Scientist: The target is a putative gamma-glutamylcyclotransferase from Ectocarpus: MEDAAPVGAAAASAASPSAADGHGEDTPLFVYGTLMNEKVLFALLKRVPSTRKANLSGYHRFRIKDHVFPAIRPREGGGVEGLLMTGLDAREKLIFDLFEDEDYHKVDVQVKVEACEDATQTATCYVWNASAEDQLYETWEPTRHFTEDGPVPDYVAMVERFSKEIQEEGLLENTSTAVDVAA

The starting minibinder is: MVTRKQLRSLKERIGNPKRFLFILKVLAEYGLINFEDPETREFFIRMVREAAEEAGASPEYVERILRLA

Predicted starting complex, target first:
Amino acid sequence: MEDAAPVGAAAASAASPSAADGHGEDTPLFVYGTLMNEKVLFALLKRVPSTRKANLSGYHRFRIKDHVFPAIRPREGGGVEGLLMTGLDAREKLIFDLFEDEDYHKVDVQVKVEACEDATQTATCYVWNASAEDQLYETWEPTRHFTEDGPVPDYVAMVERFSKEIQEEGLLENTSTAVDVAA
Amino acid sequence: MVTRKQLRSLKERIGNPKRFLFILKVLAEYGLINFEDPETREFFIRMVREAAEEAGASPEYVERILRLA
Repeated sequence: MEDAAPVGAAAASAASPSAADGHGEDTPLFVYGTLMNEKVLFALLKRVPSTRKANLSGYHRFRIKDHVFPAIRPREGGGVEGLLMTGLDAREKLIFDLFEDEDYHKVDVQVKVEACEDATQTATCYVWNASAEDQLYETWEPTRHFTEDGPVPDYVAMVERFSKEIQEEGLLENTSTAVDVAA
Repeated sequence: MVTRKQLRSLKERIGNPKRFLFILKVLAEYGLINFEDPETREFFIRMVREAAEEAGASPEYVERILRLA
């Protein structure tokens, strides 16, 4: 049905418009795919946000037909190793949402942060839509499917182009009303 | 606020109507389109309908986007 721009593990559909209102609090994001790569993050944001290793239970990380980036869906007994990303401002959350694919939606999940594994922490996570589940297969492994000697350089170049396209002519450099007011 | 000129330019740069339609949705959700200006609101609606037709987007998806206006 759709073949959206290449988007990383943190890509999400806007399942809830209120979730896209720039929840300005420091709500952390759990990333599990191409957005774990620092070159991708720098290409997209011009900085690398603070991250900590974290694990998400009850999900499986799949490959997606014809894409280098992964998706996750619920699976009893499953587990996903990823990163908890903090300190994103509203503009950066907008950039992530613009980078998204319509086949993801945002879900609040509980993750166990490394070194704090006695407690869970709530994070926003991009989960693949059930309507597109037939595109998912196997298991996505960053060390096999997103390597520096494989797809990473071309993917980073694509992200750099995307970032330029959406930020050209000051599109996202609006006043505080553009960032702080979700009308 | 995103201007009509910026939206025209963005459409040219993105090219893919499905991607452009999704971007319009996100910009609207973030309150970056000034729907209080009737000319901007009408322009947004036209761009959504044109992109949706080119992309073959479902009527339900299009209506969800237009409801933001």

Colleague: Every structure and outcome here is computed, and none has experimental support.

Scientist: The first swap is R19E, in the binder's second helix. The arginine hydrogen-bonds to the target's backbone at L98 and E100. Would the variant be preferred?

Colleague: No, neither is predicted to bind better, so the starting design stays. Glutamate loses those bonds and only grazes the target's F162, which suggests they are dispensable here.

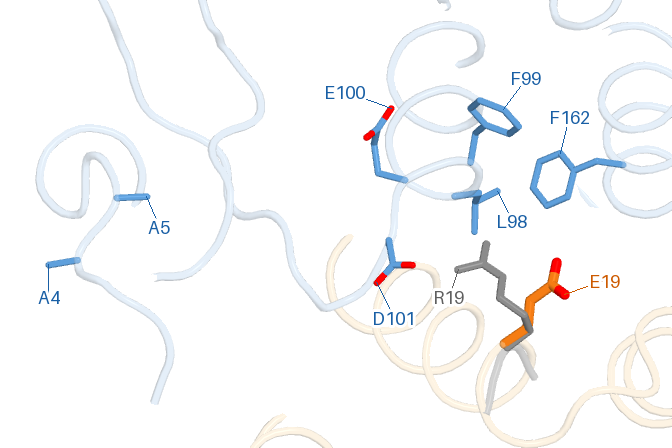
R19E near target L98, E100 and F162, with the old side chain gray, the new one orange and target residues blue. The close-ups each come from a single predicted structure, whose polar contacts are dashed; some don't hold up in repeat predictions, and the text doesn't count them.

Scientist: Could M1Q, I23M and K25F boost binding? M1 makes a backbone hydrogen bond with target N174. In helix two, I23 rests against target L98, while K25 has no lasting partner.

Colleague: No, they likely reduce it. The binder shifts, and although M23 still meets L98, neither Q1 nor F25 holds the target. No single swap can be blamed.

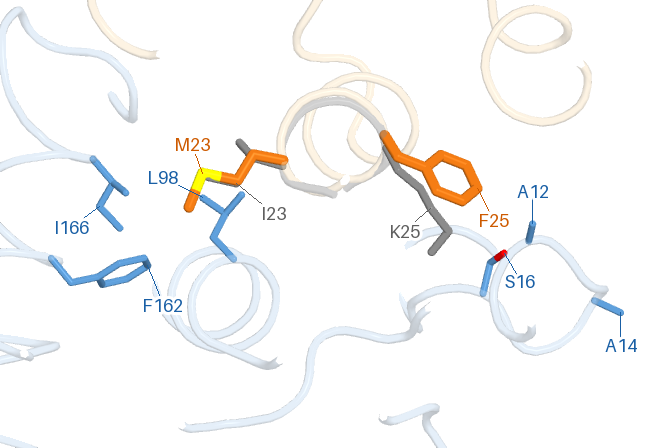
I23M and K25F, with target L98, F162 and I166.

Scientist: Is M1Q with E29A and Y30F an upgrade? Besides M1's bond, E29 brushes target A182. Y30, in helix two, lies against target L94 and D97 and hydrogen-bonds to D97 and the K93 backbone.

Colleague: No, a large predicted downgrade, with no reliable placement of the binder. Phenylalanine lacks tyrosine's hydrogen-bonding hydroxyl, a plausible cause, though the other swaps may contribute.

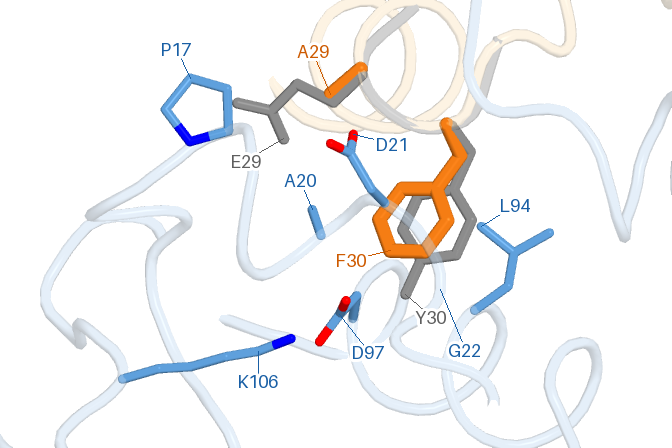
Y30F and E29A laid onto the earlier design's pose, near target L94 and D97.

Scientist: F22, in helix two, sits against target L98, E100, D101 and E102. True or false: F22H would raise affinity.

Colleague: True, predicted affinity rises, and this becomes the working design. Histidine keeps touching E102 and hydrogen-bonds to the backbone of D97 and E100. The binder resettles, bringing its L10 and I23 against target I166. A polar ring probably suits this acidic stretch and its backbone carbonyls better than a greasy one.

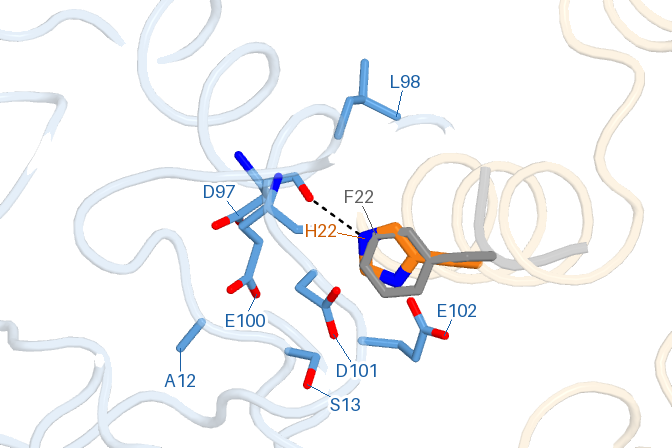
F22H, with target D97, E100 and E102.

Scientist: R19 now touches target P6 as well as bonding to L98 and E100. Would R19N be preferred?

Colleague: No, the working design is predicted to bind better. Asparagine, perhaps too short, makes no stable contact. The binder moves, losing its hold on I166 and the bond from its R13 to the target's E165 backbone.

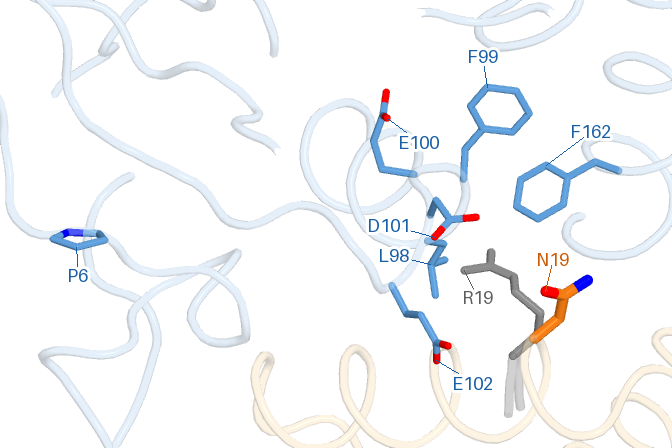
R19N, with target P6, L98 and E100.

Scientist: Could V26L, E29M and E36Y strengthen binding? V26 nestles against target D97 and L98, E29 skims target S16 and S18, and the loop residue E36 has no regular partner.

Colleague: No, they likely weaken it greatly, and no trustworthy complex emerges. Leucine may crowd valine's spot, but that is a guess.

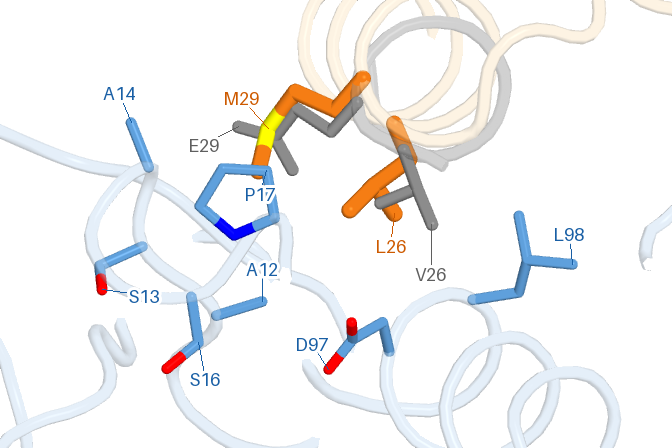
V26L and E29M, with target S16, D97 and L98.

Scientist: Is R19W an upgrade, replacing the arginine that reaches P6, L98 and E100?

Colleague: No, a predicted downgrade. Tryptophan touches P6 and F162 and keeps the L98 bond, but the E100 bond goes, and L10 and I23 leave I166. The bulky ring may seat the binder less favorably.

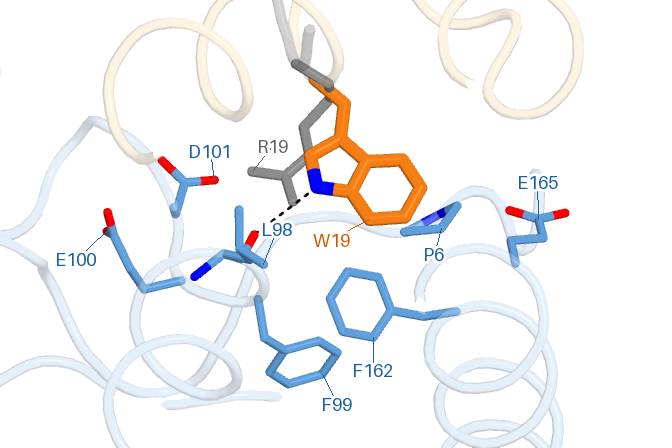
R19W, with target P6, L98 and F162.

Scientist: The binder's loop residue N34 has no lasting contact with the target. True or false: N34D would raise affinity.

Colleague: False; predicted affinity stays about level, so we keep asparagine. Aspartate finds no partner either, so its charge presumably matters little.

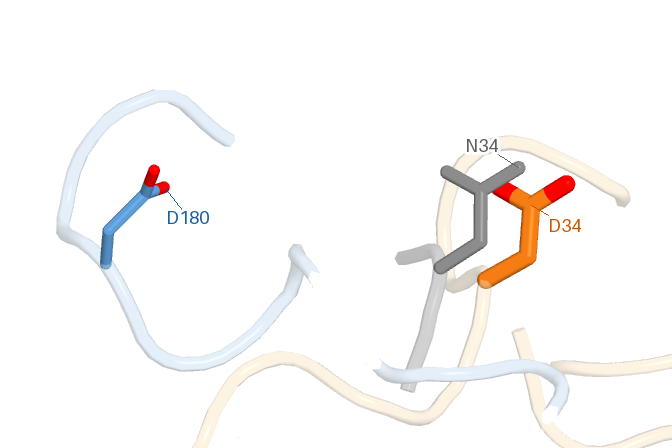
N34D, with target D180.

Scientist: N16, in the loop before helix two, just grazes target A4. Would N16F be preferred?

Colleague: No, the predictions favor the working design. Phenylalanine engages nothing consistently. As the binder shifts, its L10 meets target E169 and its K18 pairs with target D103, but L10 and I23 lose I166. That may be a poor trade.

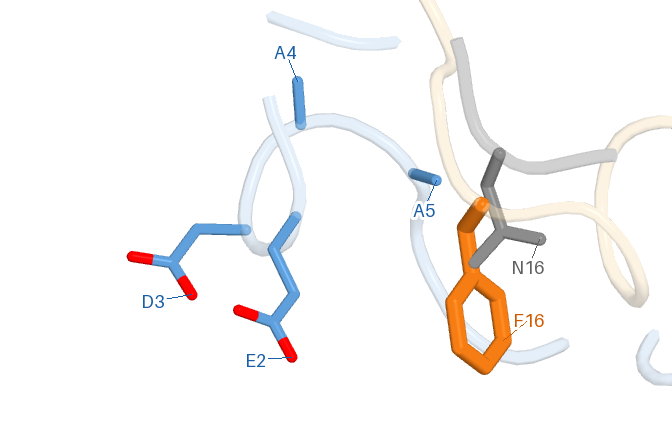
N16F, with target D3 and A4.

Scientist: Could N34H, at that unengaged loop position, boost binding?

Colleague: No, it likely reduces it. Histidine stays off the target too, yet the binder moves: V2 loses target L171, L10 loses I166, and R13 loses its E165 bond. The local contacts don't explain that movement.

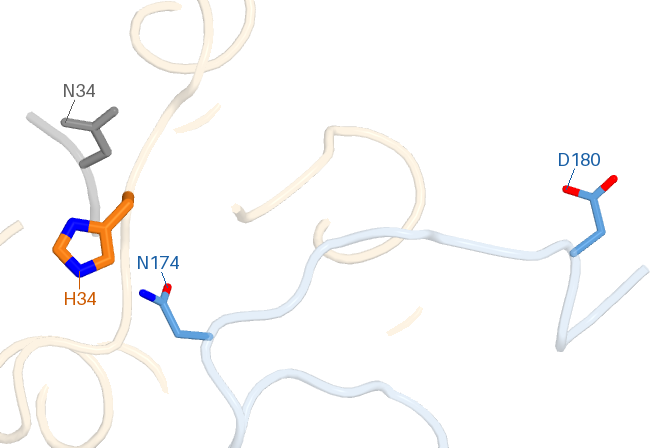
N34H, with target N174 and D180.

Scientist: Is R19I an upgrade, given arginine's contacts with P6, L98 and E100?

Colleague: No, more of a predicted sidegrade, and arginine stays. Isoleucine holds nothing, and the shifted binder loses its I166 contacts. So those losses alone can't explain why asparagine and tryptophan fare worse.

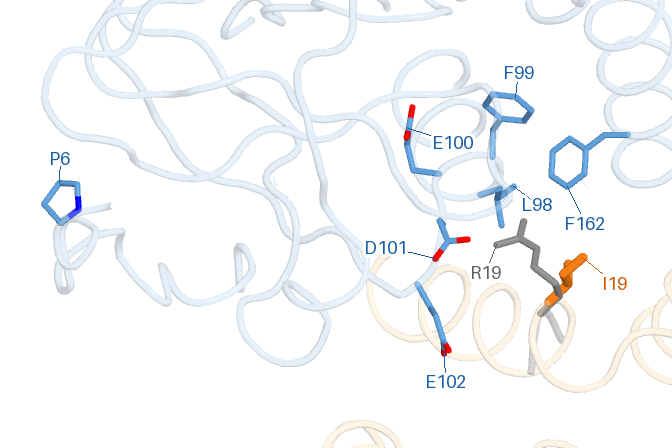
R19I, with target P6, L98 and E100.

Scientist: Take M1S, R19K and Y61R. M1 bonds backbone to backbone with N174, R19 has those same partners, and Y61, in the fourth helix, has none. True or false: together they would raise affinity.

Colleague: True, predicted affinity goes up, and all three join the working design. The binder repositions, and S1 only skims N174. K19 bonds to the target's L98 and F99 backbone and leans on F162, while R61 forms a salt bridge with E102. Added positive charge beside the acidic loop is a plausible reason, but no swap is isolated.

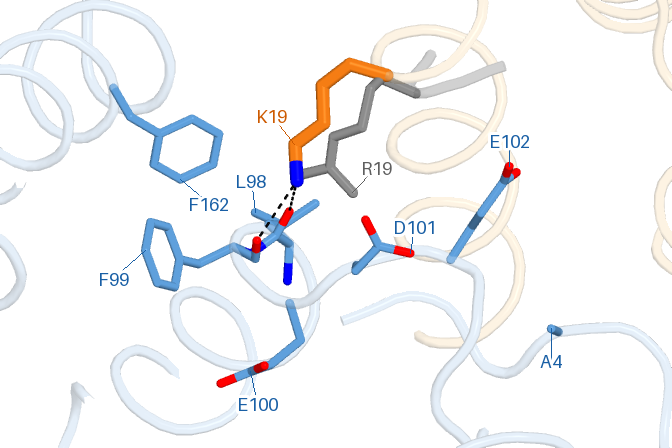
R19K, with target L98, F99 and F162.

Scientist: R13, in the first helix, lies along target E165 and E168, bonds to the E165 backbone and forms salt bridges with E168 and E169. Would R13Y be preferred?

Colleague: No, the working design has the better predicted binding. Tyrosine touches target R161, F162 and E165 and bonds to the F162 backbone, but the salt bridges vanish. The binder also shifts, parting S9 from E169, K19 from F162 and I23 from I166. These glutamates probably need a positive partner.

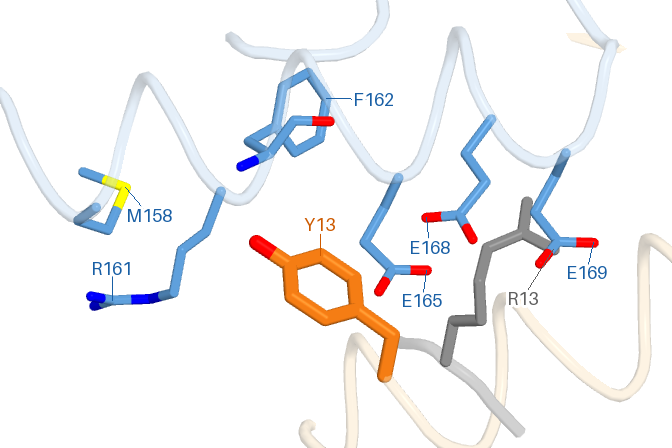
R13Y, with target F162, E165, E168 and E169.

Scientist: Could R13Y with S9A and I23T boost binding? Alongside R13's glutamate contacts, S9 hydrogen-bonds to E169, and I23 sits against L98 and I166.

Colleague: No, it likely falls sharply. In the altered arrangement, Y13 touches target V7 and E165, A9 holds nothing, T23 scarcely reaches L98, and K19 leaves F162. This looks worse than R13Y alone, suggesting that serine's hydroxyl, isoleucine's hydrophobic bulk or both matter.

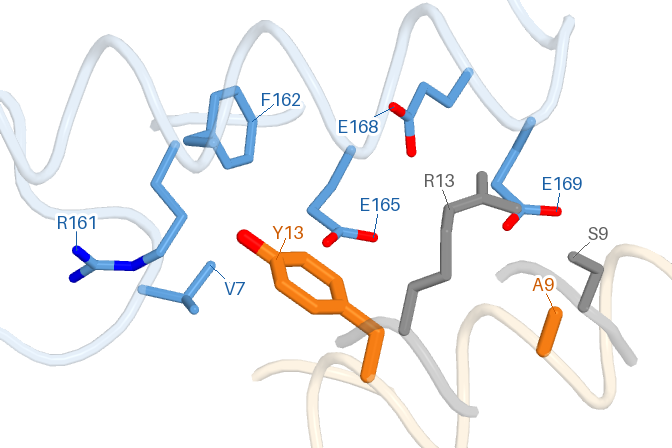
R13Y and S9A, with target V7, E165 and E169.

Scientist: Is V26Y with G31W and R61K an upgrade? V26 meets D97 and L98, the loop residue G31 has no partner, and R61 pairs with E102.

Colleague: No, a large predicted downgrade. Y26 keeps valine's partners and H22 gains L98, but W31 and K61 engage nothing. R13 loses its E169 salt bridge, and Y30 no longer lies against D97. Crowding, a less flexible loop or the lost charge pairs could each contribute.

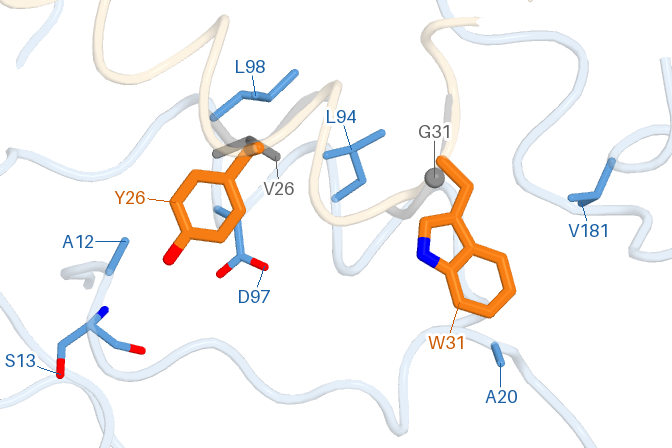
V26Y and G31W, with target L94, D97 and L98.

Scientist: Which design is best overall?

Colleague: The one carrying F22H, M1S, R19K and Y61R. Its modelled interface is confident, and it is predicted to bind far better than the start: SVTRKQLRSLKERIGNPKKFLHILKVLAEYGLINFEDPETREFFIRMVREAAEEAGASPERVERILRLA

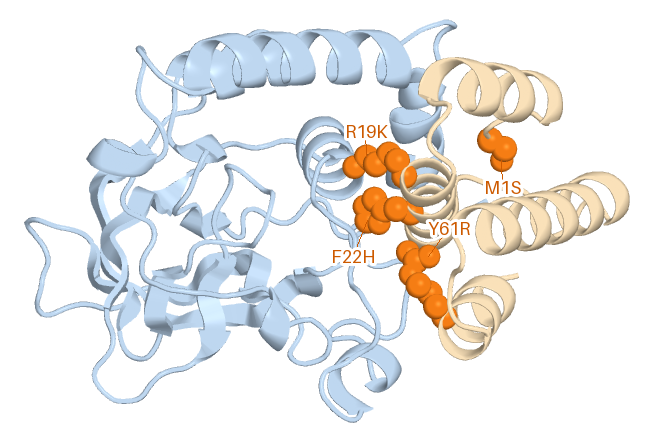
The final complex, with the target pale blue, the binder pale orange and side chains that differ from the start as orange spheres.

Scientist: What does this target want from a binder?

Colleague: The predictions favor a hydrophobic center with polar and positive edges. The binder's V2, L10, I23, V26 and L27 cover the target's L98, I166 and L171. Around them, R13 pairs with target E168 and E169, Q6 and S9 hydrogen-bond to E169, and K18 and R61 pair with E102.

The target's backbone from D97 to E100 appears to suit hydrogen-bond donors. Histidine at binder position 22 has the clearest support. Lysine at 19 fits too, though that position tolerates some replacements that lose the bonds. Y30 offers both a ring and a hydroxyl beside target L94 and D97.

The predictions disfavor tyrosine at 13, asparagine or tryptophan at 19, and rings at loop positions 16 and 34. Enlarging V26, shrinking I23 or removing Y30's hydroxyl also looks risky, though each appears only alongside other swaps.